A PDZ domain poses a mixed chemical problem. Its peptide-binding groove sets exposed backbone beside hydrophobic side chains, and in this target the surrounding surface carries both charged and aromatic residues. A binder has to cover that patchwork while compensating any polar groups it takes away from water.

The target is a PDZ domain-containing protein from Spirurina, possibly just one domain of it: MQKRLLFLSFWRPTADPAQFSYSQDPEEVQLTKGSLGVGLALDGGRGSVFGDRPIVVKRIFEGGSAARSGRVKVGDQVLAIDGIDVTGMSYLEATKTLRSRPQGPITMIIRSRLL

The starting binder is a nanobody: QVQLVESGGGSVQAGGSLRLSCAASGNTSNLDLMGWFRQGPGKEREGVASIDLDLRIRYYTDSVKGRFTISQDNAKNTIYLQMNSLKPEDTAMYFCAGRVLTEIAPFEYEKTIYWGRGTQVTVSS

Predicted starting complex, target first:
Amino acid sequence: MQKRLLFLSFWRPTADPAQFSYSQDPEEVQLTKGSLGVGLALDGGRGSVFGDRPIVVKRIFEGGSAARSGRVKVGDQVLAIDGIDVTGMSYLEATKTLRSRPQGPITMIIRSRLL
Amino acid sequence: QVQLVESGGGSVQAGGSLRLSCAASGNTSNLDLMGWFRQGPGKEREGVASIDLDLRIRYYTDSVKGRFTISQDNAKNTIYLQMNSLKPEDTAMYFCAGRVLTEIAPFEYEKTIYWGRGTQVTVSS
């Protein structure tokens, strides 16, 4: 068993004033969930190492469904998945919500990160 | 395994500037967070600045805001710490740290922290 000290579990930095802006109105986007999922990873959420934060798209995997769609990008905030409000969820809850969706179309409500 | 190598430390007079570099090598594909910590004489190690390598969000401890800037060079797996308006209180050994995420189960990630050996920064009055 590797002994670890979580990198930021004891460090609570303050963020700079707003580093990014976001689209004013949420938008609806449709992705496709295949047998290997949608090809993206989420981050943030309630109780994150940097405090309570929005659920955001952290990574879009090359060759995956989300990447091919071009409908989302790293940094976008996710507000809902198939009508399920994720804005109060932890990272784990939001990820489980996305993973539980049936194969086929998934509708997400997002705010695009502008800068 | 990930290796982190710091450089750029040294001695300067108060008010001066230094730029630290930390190059990451090895299996860096799941390296998602990098940052700088420092440890002054008789003090515990404290966080200074970090950057989320995916989201490009930068974080700073209050005492360095406006004076220090963290940045990254994606092509070189390298982060930098530009330190301006240095004060004697900034004297410390500066350590680079990096976090790697490894999926161990659905929705569960093991977080492994790698540390550099450190580079000394000394600011004289």
């Amino acid at each position: 068993m590797q002994k670890r000290l979580l990198f930021l579990s004891f460090w609570r930095p303050t963020a700079d004033p707003a580093q990014f802006s976001y689209s004013q109105d949420p938008e609806e986007v449709q992705l496709t969930k295949g047998s290997l999922g949608v090809g993206l990873a989420l981050d943030g959420g309630r109780g994150s190492v940097f405090g309570d934060r929005p659920i955001v798209v952290k990574r879009i995997f090359e060759g995956g469904s989300a990447a091919r769609s071009g409908r989302v990008k790293v940094g976008d905030q996710v507000l809902a998945i198939d009508g399920i409000d994720v804005t109060g969820m932890s990272y784990l809850e939001a990820t489980k919500t996305l993973r539980s969706r049936p194969q086929g179309p998934i509708t997400m409500i997002i705010r695009s990160r502008l800068l | 395994q990930v290796q982190l190598v710091e450089s750029g430390g040294g001695s300067v007079q108060a008010g001066g500037s230094l730029r630290l570099s930390c190059a990451a090598s090895g299996n860096t594909s799941n390296l998602d967070l990098m940052g700088w910590f420092r440890q002054g004489p008789g003090k515990e190690r404290e966080g200074v600045a970090s950057i989320d390598l995916d989201l490009r969000i930068r974080y700073y401890t209050d005492s360095v805001k406006g004076r220090f800037t963290i940045s990254q060079d994606n092509a070189k797996n390298t982060i930098y710490l530009q330190m301006n308006s240095l004060k004697p209180e900034d004297t410390a050994m500066y350590f680079c740290a990096g976090r790697v995420l490894t999926e161990i189960a659905p929705f569960e990630y093991e977080k492994t922290i790698y540390w550099g050996r450190g580079t000394q920064v000394t600011v004289s009055s």

All structures and binding outcomes here come from computation, not measurement. Residues are numbered sequentially along each chain, without an antibody numbering scheme. Each variant is made from the working design, meaning the best one so far.

## R99F

Binder R99, in the CDR3 loop, rests against target F7. With phenylalanine in its place, the variant scores far below the starting design. The complex can no longer be modelled with confidence, so there are no reliable contacts to explain the loss. The arginine stays.

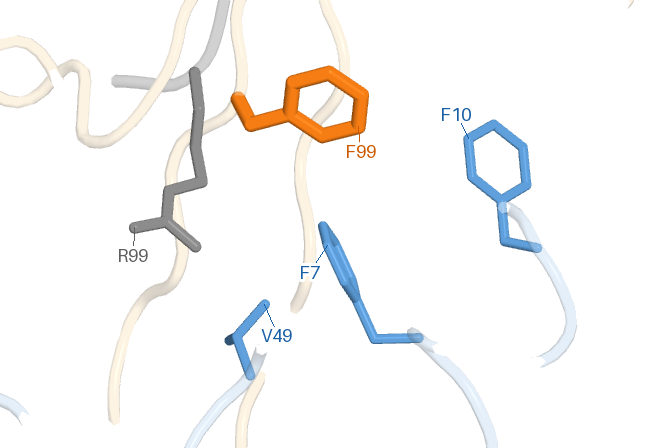
R99F near target F7, F10 and V49, with the old side chain in gray, the new one in orange and target residues in blue. The close-ups each come from a single predicted structure, whose polar contacts are dashed; the text follows the consensus of the predictions, so the two can differ.

## L33M

In CDR1, L33 touches target F7, L8 and F50. Methionine is predicted to be helpful and enters the working design. The nanobody shifts: M33 lies against target F50 and R53, and binder F37 picks up target V49 and F50. The benefit may come from this reseating more than from methionine itself.

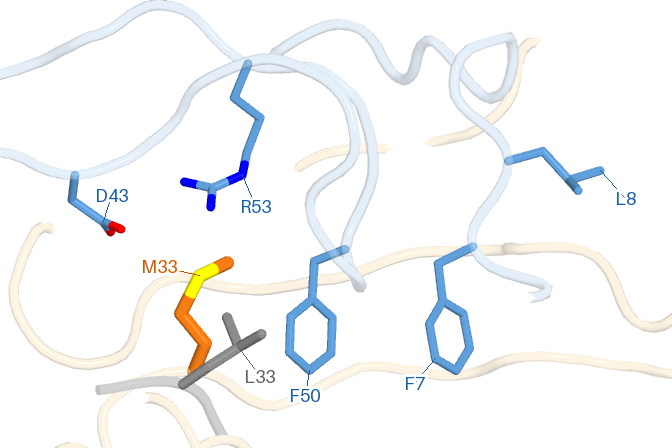
L33M among target F7, L8, F50 and R53.

## E103L/F107D/Y109L

Three CDR3 residues change together. In the current pose, E103 has no steady partner, while F107 covers target G37, G39, L40 and F61. Binder Y109 touches target A41 and hydrogen-bonds to target R59 and, through backbone, Y91.

Predicted affinity is higher, and all three changes carry forward. L103 reaches target F61, and binder L109 retains the contacts with target A41 and Y91. Binder D107 hydrogen-bonds to the backbone of target V38, G39 and L40. PDZ domains typically cradle a peptide's terminal carboxylate in such a loop, and aspartate plausibly mimics it, though this variant alone cannot apportion the credit.

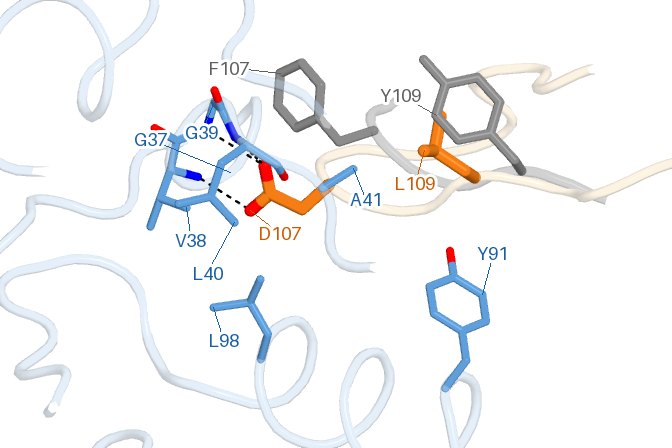
F107D and Y109L with target V38, G39, L40, A41 and Y91.

## K111S

K111 in CDR3 forms a salt bridge with target D43 and leans on target Y91. Serine leaves predicted binding about the same and is not adopted. It makes no lasting contact, suggesting that lysine's interactions only just repay the cost of desolvating and ordering it.

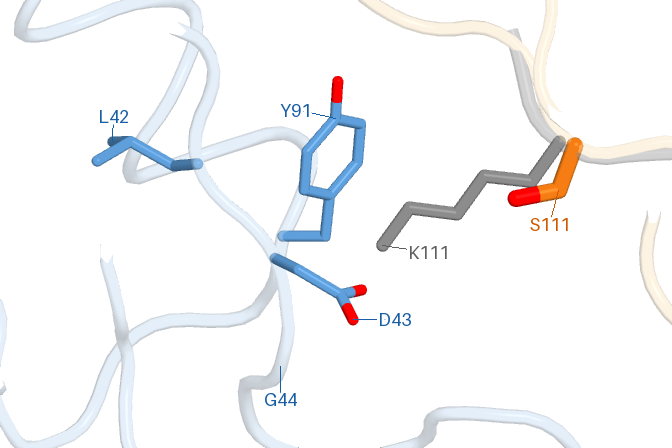
K111S beside target D43 and Y91.

## D32S

D32 in CDR1 pairs with target K58 but also sits near the like charge of target D43. The serine variant is expected to be a weaker binder. S32 only grazes the lysine, so the salt bridge apparently outweighs the repulsion, and aspartate remains.

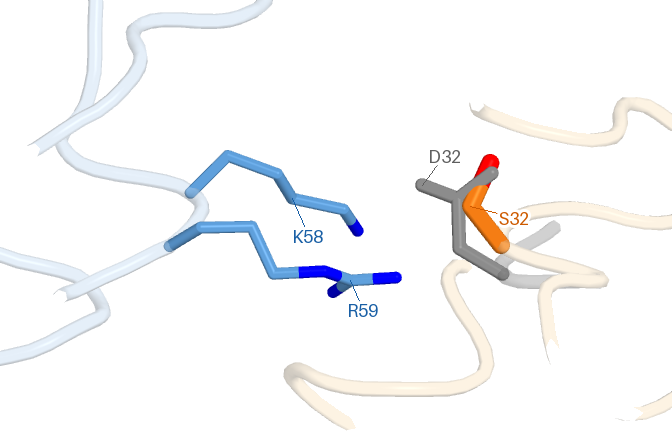
D32S with target K58 and R59.

## L101V

L101 in CDR3 also lies against target K58. Shortening it to valine makes predicted affinity much lower. V101 merely brushes target R59, and binder D54 loses its salt bridge to that arginine. Leucine's extra reach probably helps seat the nanobody on this basic patch, and it is kept.

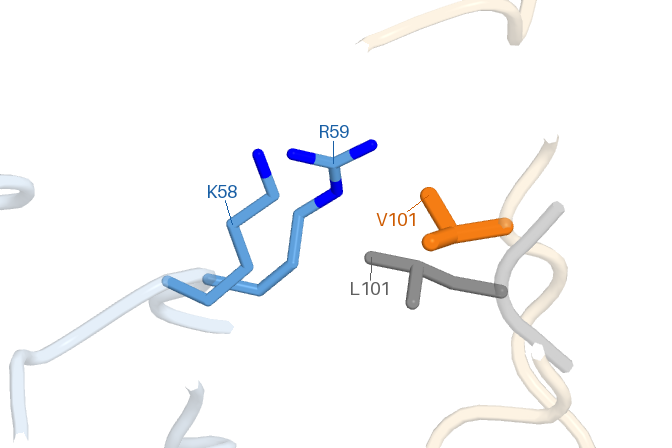
L101V next to target K58 and R59.

## K111M

Binder K111, with its contacts to target D43 and Y91, now becomes methionine. This variant scores above the working design and replaces it. M111 touches both target residues without a salt bridge. Given the serine result, the charge seems dispensable, while a long neutral chain may supply packing at a lower desolvation cost.

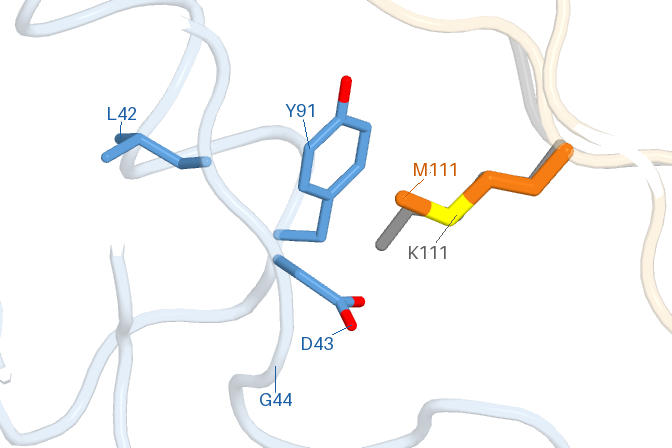
K111M alongside target D43 and Y91.

## I113M

I113, late in CDR3, contacts target V49. Methionine is predicted to be harmless but brings no gain, so isoleucine stays. The longer chain reaches target F50 as well as V49, an extra contact that appears to be worth little.

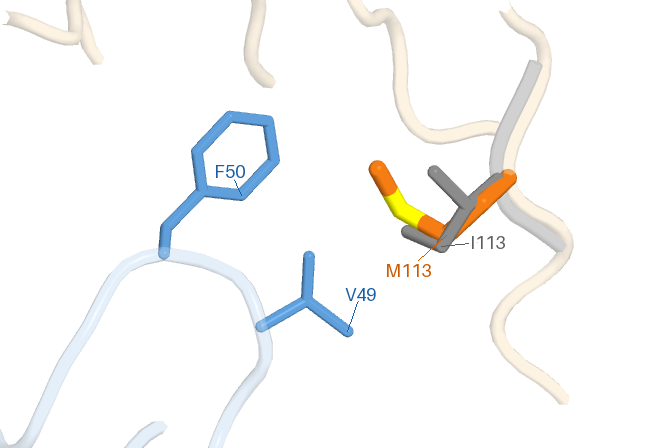
I113M with target V49 and F50.

## I113V

Trimming the same isoleucine, against target V49, to valine removes one carbon. The variant scores about level with the working design and is set aside. Valine preserves the contact, suggesting that any modest hydrophobic side chain may suffice.

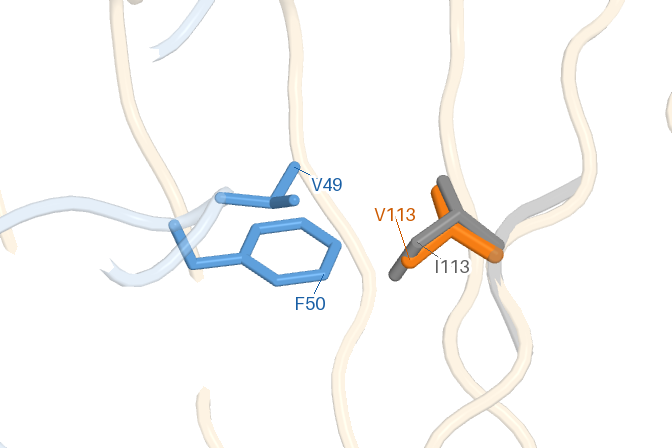
I113V near target V49 and F50.

## R99Q

Binder R99 now forms a salt bridge with target D43 and rests on target F50, close to the target's positive R53 and K58. With glutamine, predicted binding is weaker. Q99 still touches the aromatic ring but gives up the ion pair, which likely matters more than relief from nearby positive charges. Arginine is retained.

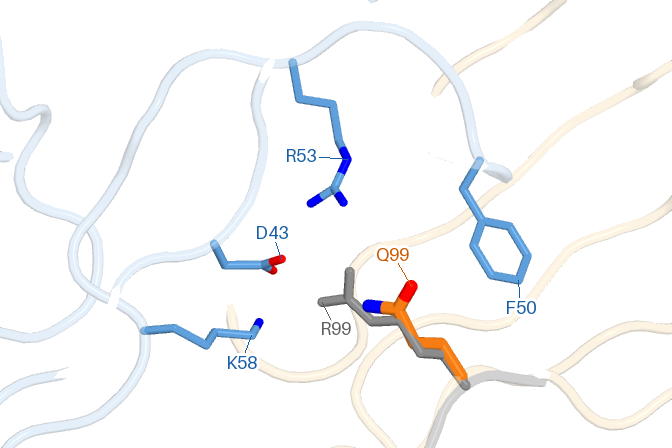
R99Q amid target D43, F50, R53 and K58.

## M33T

Binder M33 lies against target F50 and R53. Threonine leaves predicted affinity essentially unchanged, and methionine stays. T33 keeps the contact with target F50, while binder S50 gains a hydrogen bond to target R53, perhaps making up for the lost packing.

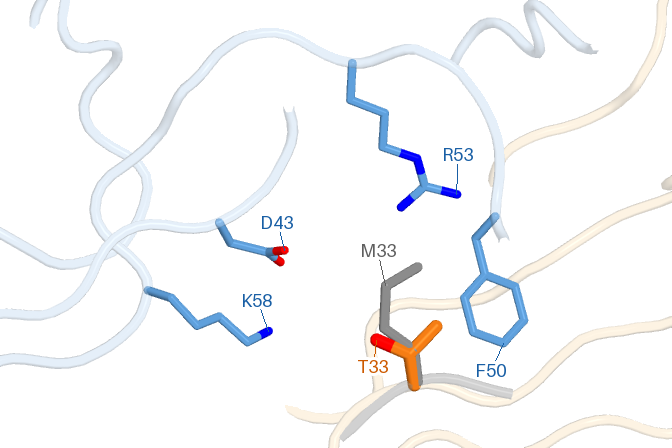
M33T with target D43, F50, R53 and K58.

## D107F

Binder D107 nestles against target G37, V38, L40 and L98, hydrogen-bonded to the groove's backbone. Restoring the original phenylalanine is predicted to be harmful and is rejected. The ring touches target L36, G37, G39, F61 and G64 but cannot replace those bonds. This single reversal shows that aspartate contributes in its own right to the predicted binding.

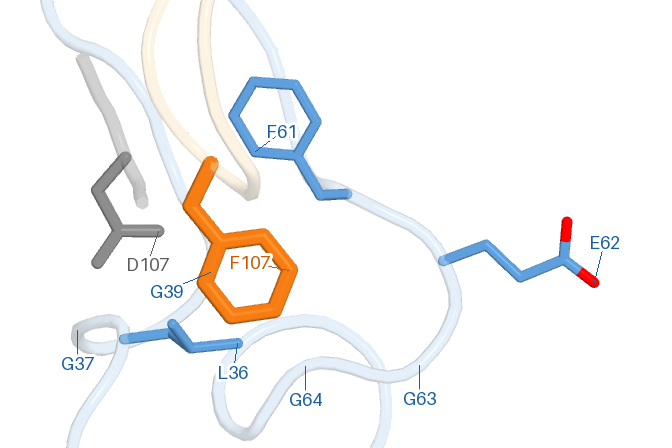
D107F near target L36, G37, G39 and F61, with the old binder laid onto the new pose.

## D107L

Leucine replaces the same backbone-bound aspartate with a similar shape and no charge. The variant is expected to be a much weaker binder and is dropped. L107 stays beside target G37, G39, L40 and F61, but without the hydrogen bonds. Shape alone seems insufficient here.

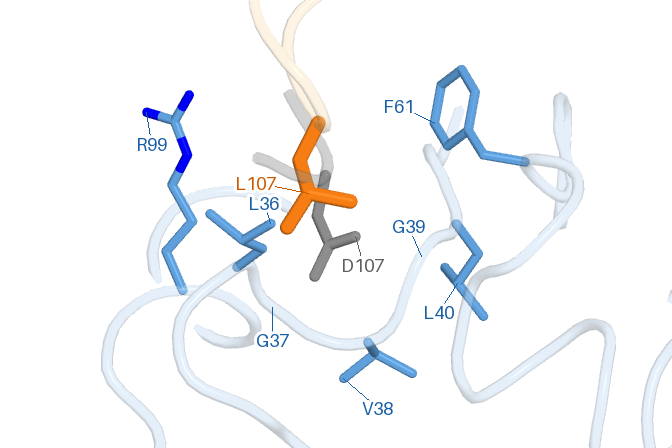
D107L beside target G37, G39, L40 and F61.

## Y59V/L103I/D107F

Y59 in CDR2 spans target P13, T14, A15 and R53. Binder L103 touches target F61, and binder D107 holds the groove's backbone. With all three changed, the variant scores below the working design, and none is kept.

The pose shifts. V59 retains only target P13 and R53, binder I103 still meets target F61, and binder F107 lacks the hydrogen bonds. Losing aspartate could account for the decline, leaving the effects of the other two changes unresolved.

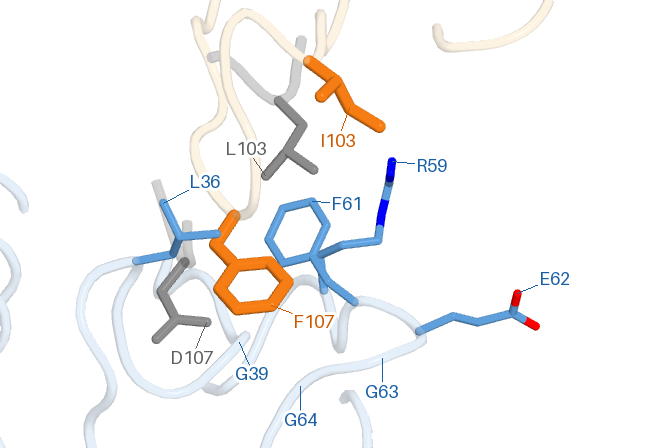
D107F and L103I near target L36, G39 and F61, with the old binder superimposed on the new pose.

## D107G

Glycine removes the side chain through which binder D107 bonds to target V38, G39 and L40. Predicted binding is far weaker, so aspartate stays. G107 makes only glancing contacts, and its binder neighbours suffer too: P106 loses a backbone hydrogen bond to target R99, and E108 loses contact with target T95. The aspartate probably anchors this whole stretch of CDR3.

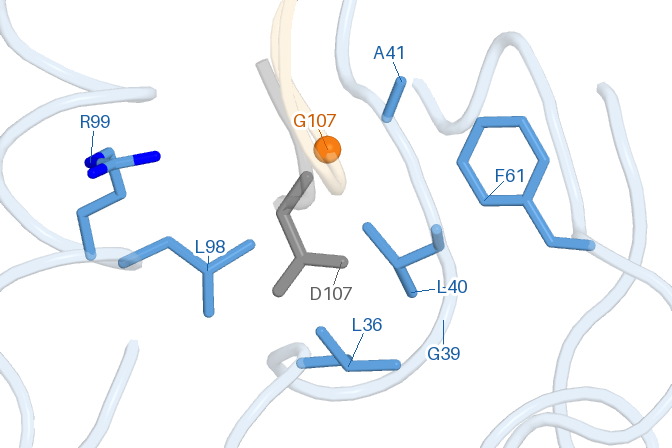
D107G with target G39, L40, A41, F61 and R99.

## S50R

The small S50 in CDR2 sits against target F50. Arginine is predicted to be very harmful and is not taken forward. The nanobody moves, with R50 meeting target F10 and P13, while binder M33 loses target F50 and R53. There is probably too little room for so large a residue in the previous pose.

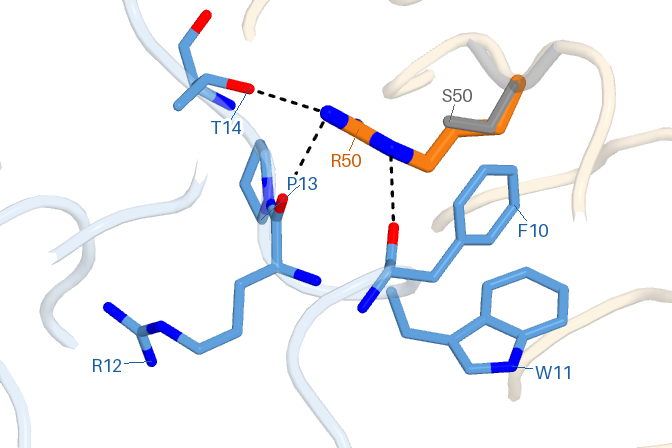
S50R near target F10, W11 and P13, with the old binder overlaid on the new pose.

## M34F/R56K/I57V

M34 in CDR1 skims target F50. In CDR2, R56 makes slight contact with target Q19, and I57 rests on target F20. Together the changes are predicted to be harmless, with no advantage, and the working design stands. Each new residue keeps much the same contact, which may explain the indifference.

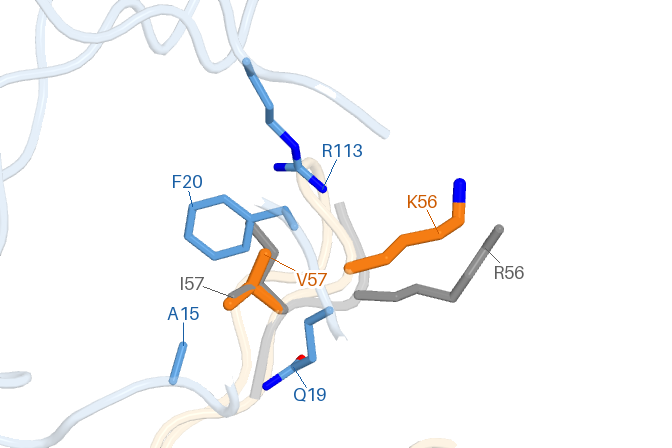
I57V and R56K with target A15, Q19, F20 and R113.

## What the target wants

The best design carries L33M/E103L/F107D/Y109L/K111M. Its interface is modelled with confidence, and its predicted affinity is far higher than that of the starting nanobody.

Its sequence is: QVQLVESGGGSVQAGGSLRLSCAASGNTSNLDMMGWFRQGPGKEREGVASIDLDLRIRYYTDSVKGRFTISQDNAKNTIYLQMNSLKPEDTAMYFCAGRVLTLIAPDELEMTIYWGRGTQVTVSS

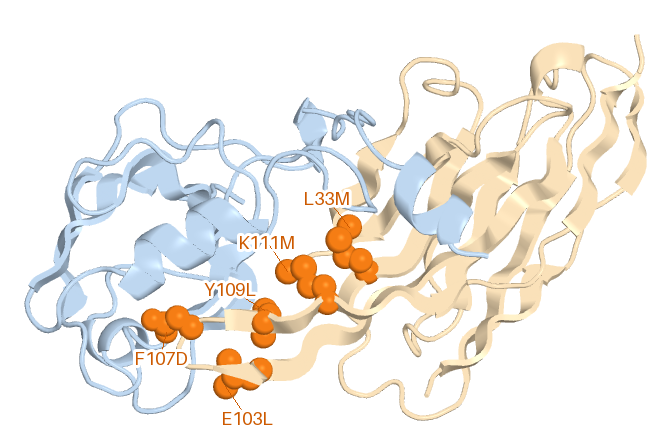
The final complex, with the target in pale blue, the binder in pale orange and side chains that differ from the start as orange spheres.

The predictions favor an aspartate at binder position 107, where its carboxylate can accept hydrogen bonds from the backbone of target V38, G39 and L40. They also favor complementary charges nearby: binder D32 against target K58, and binder R99 against target D43.

Around those polar anchors, they favor nonpolar side chains with enough reach, namely leucine at 101 against target K58 and methionine at 111 against target D43 and Y91. The patch around target V49 and F50 is more forgiving, accepting methionine or threonine at binder position 33 and isoleucine, valine or methionine at 113.

The changes to avoid, by these predictions, are a hydrophobic residue or glycine at binder position 107, removing the charge at 32 or 99, shortening 101, and crowding the small position 50 with arginine.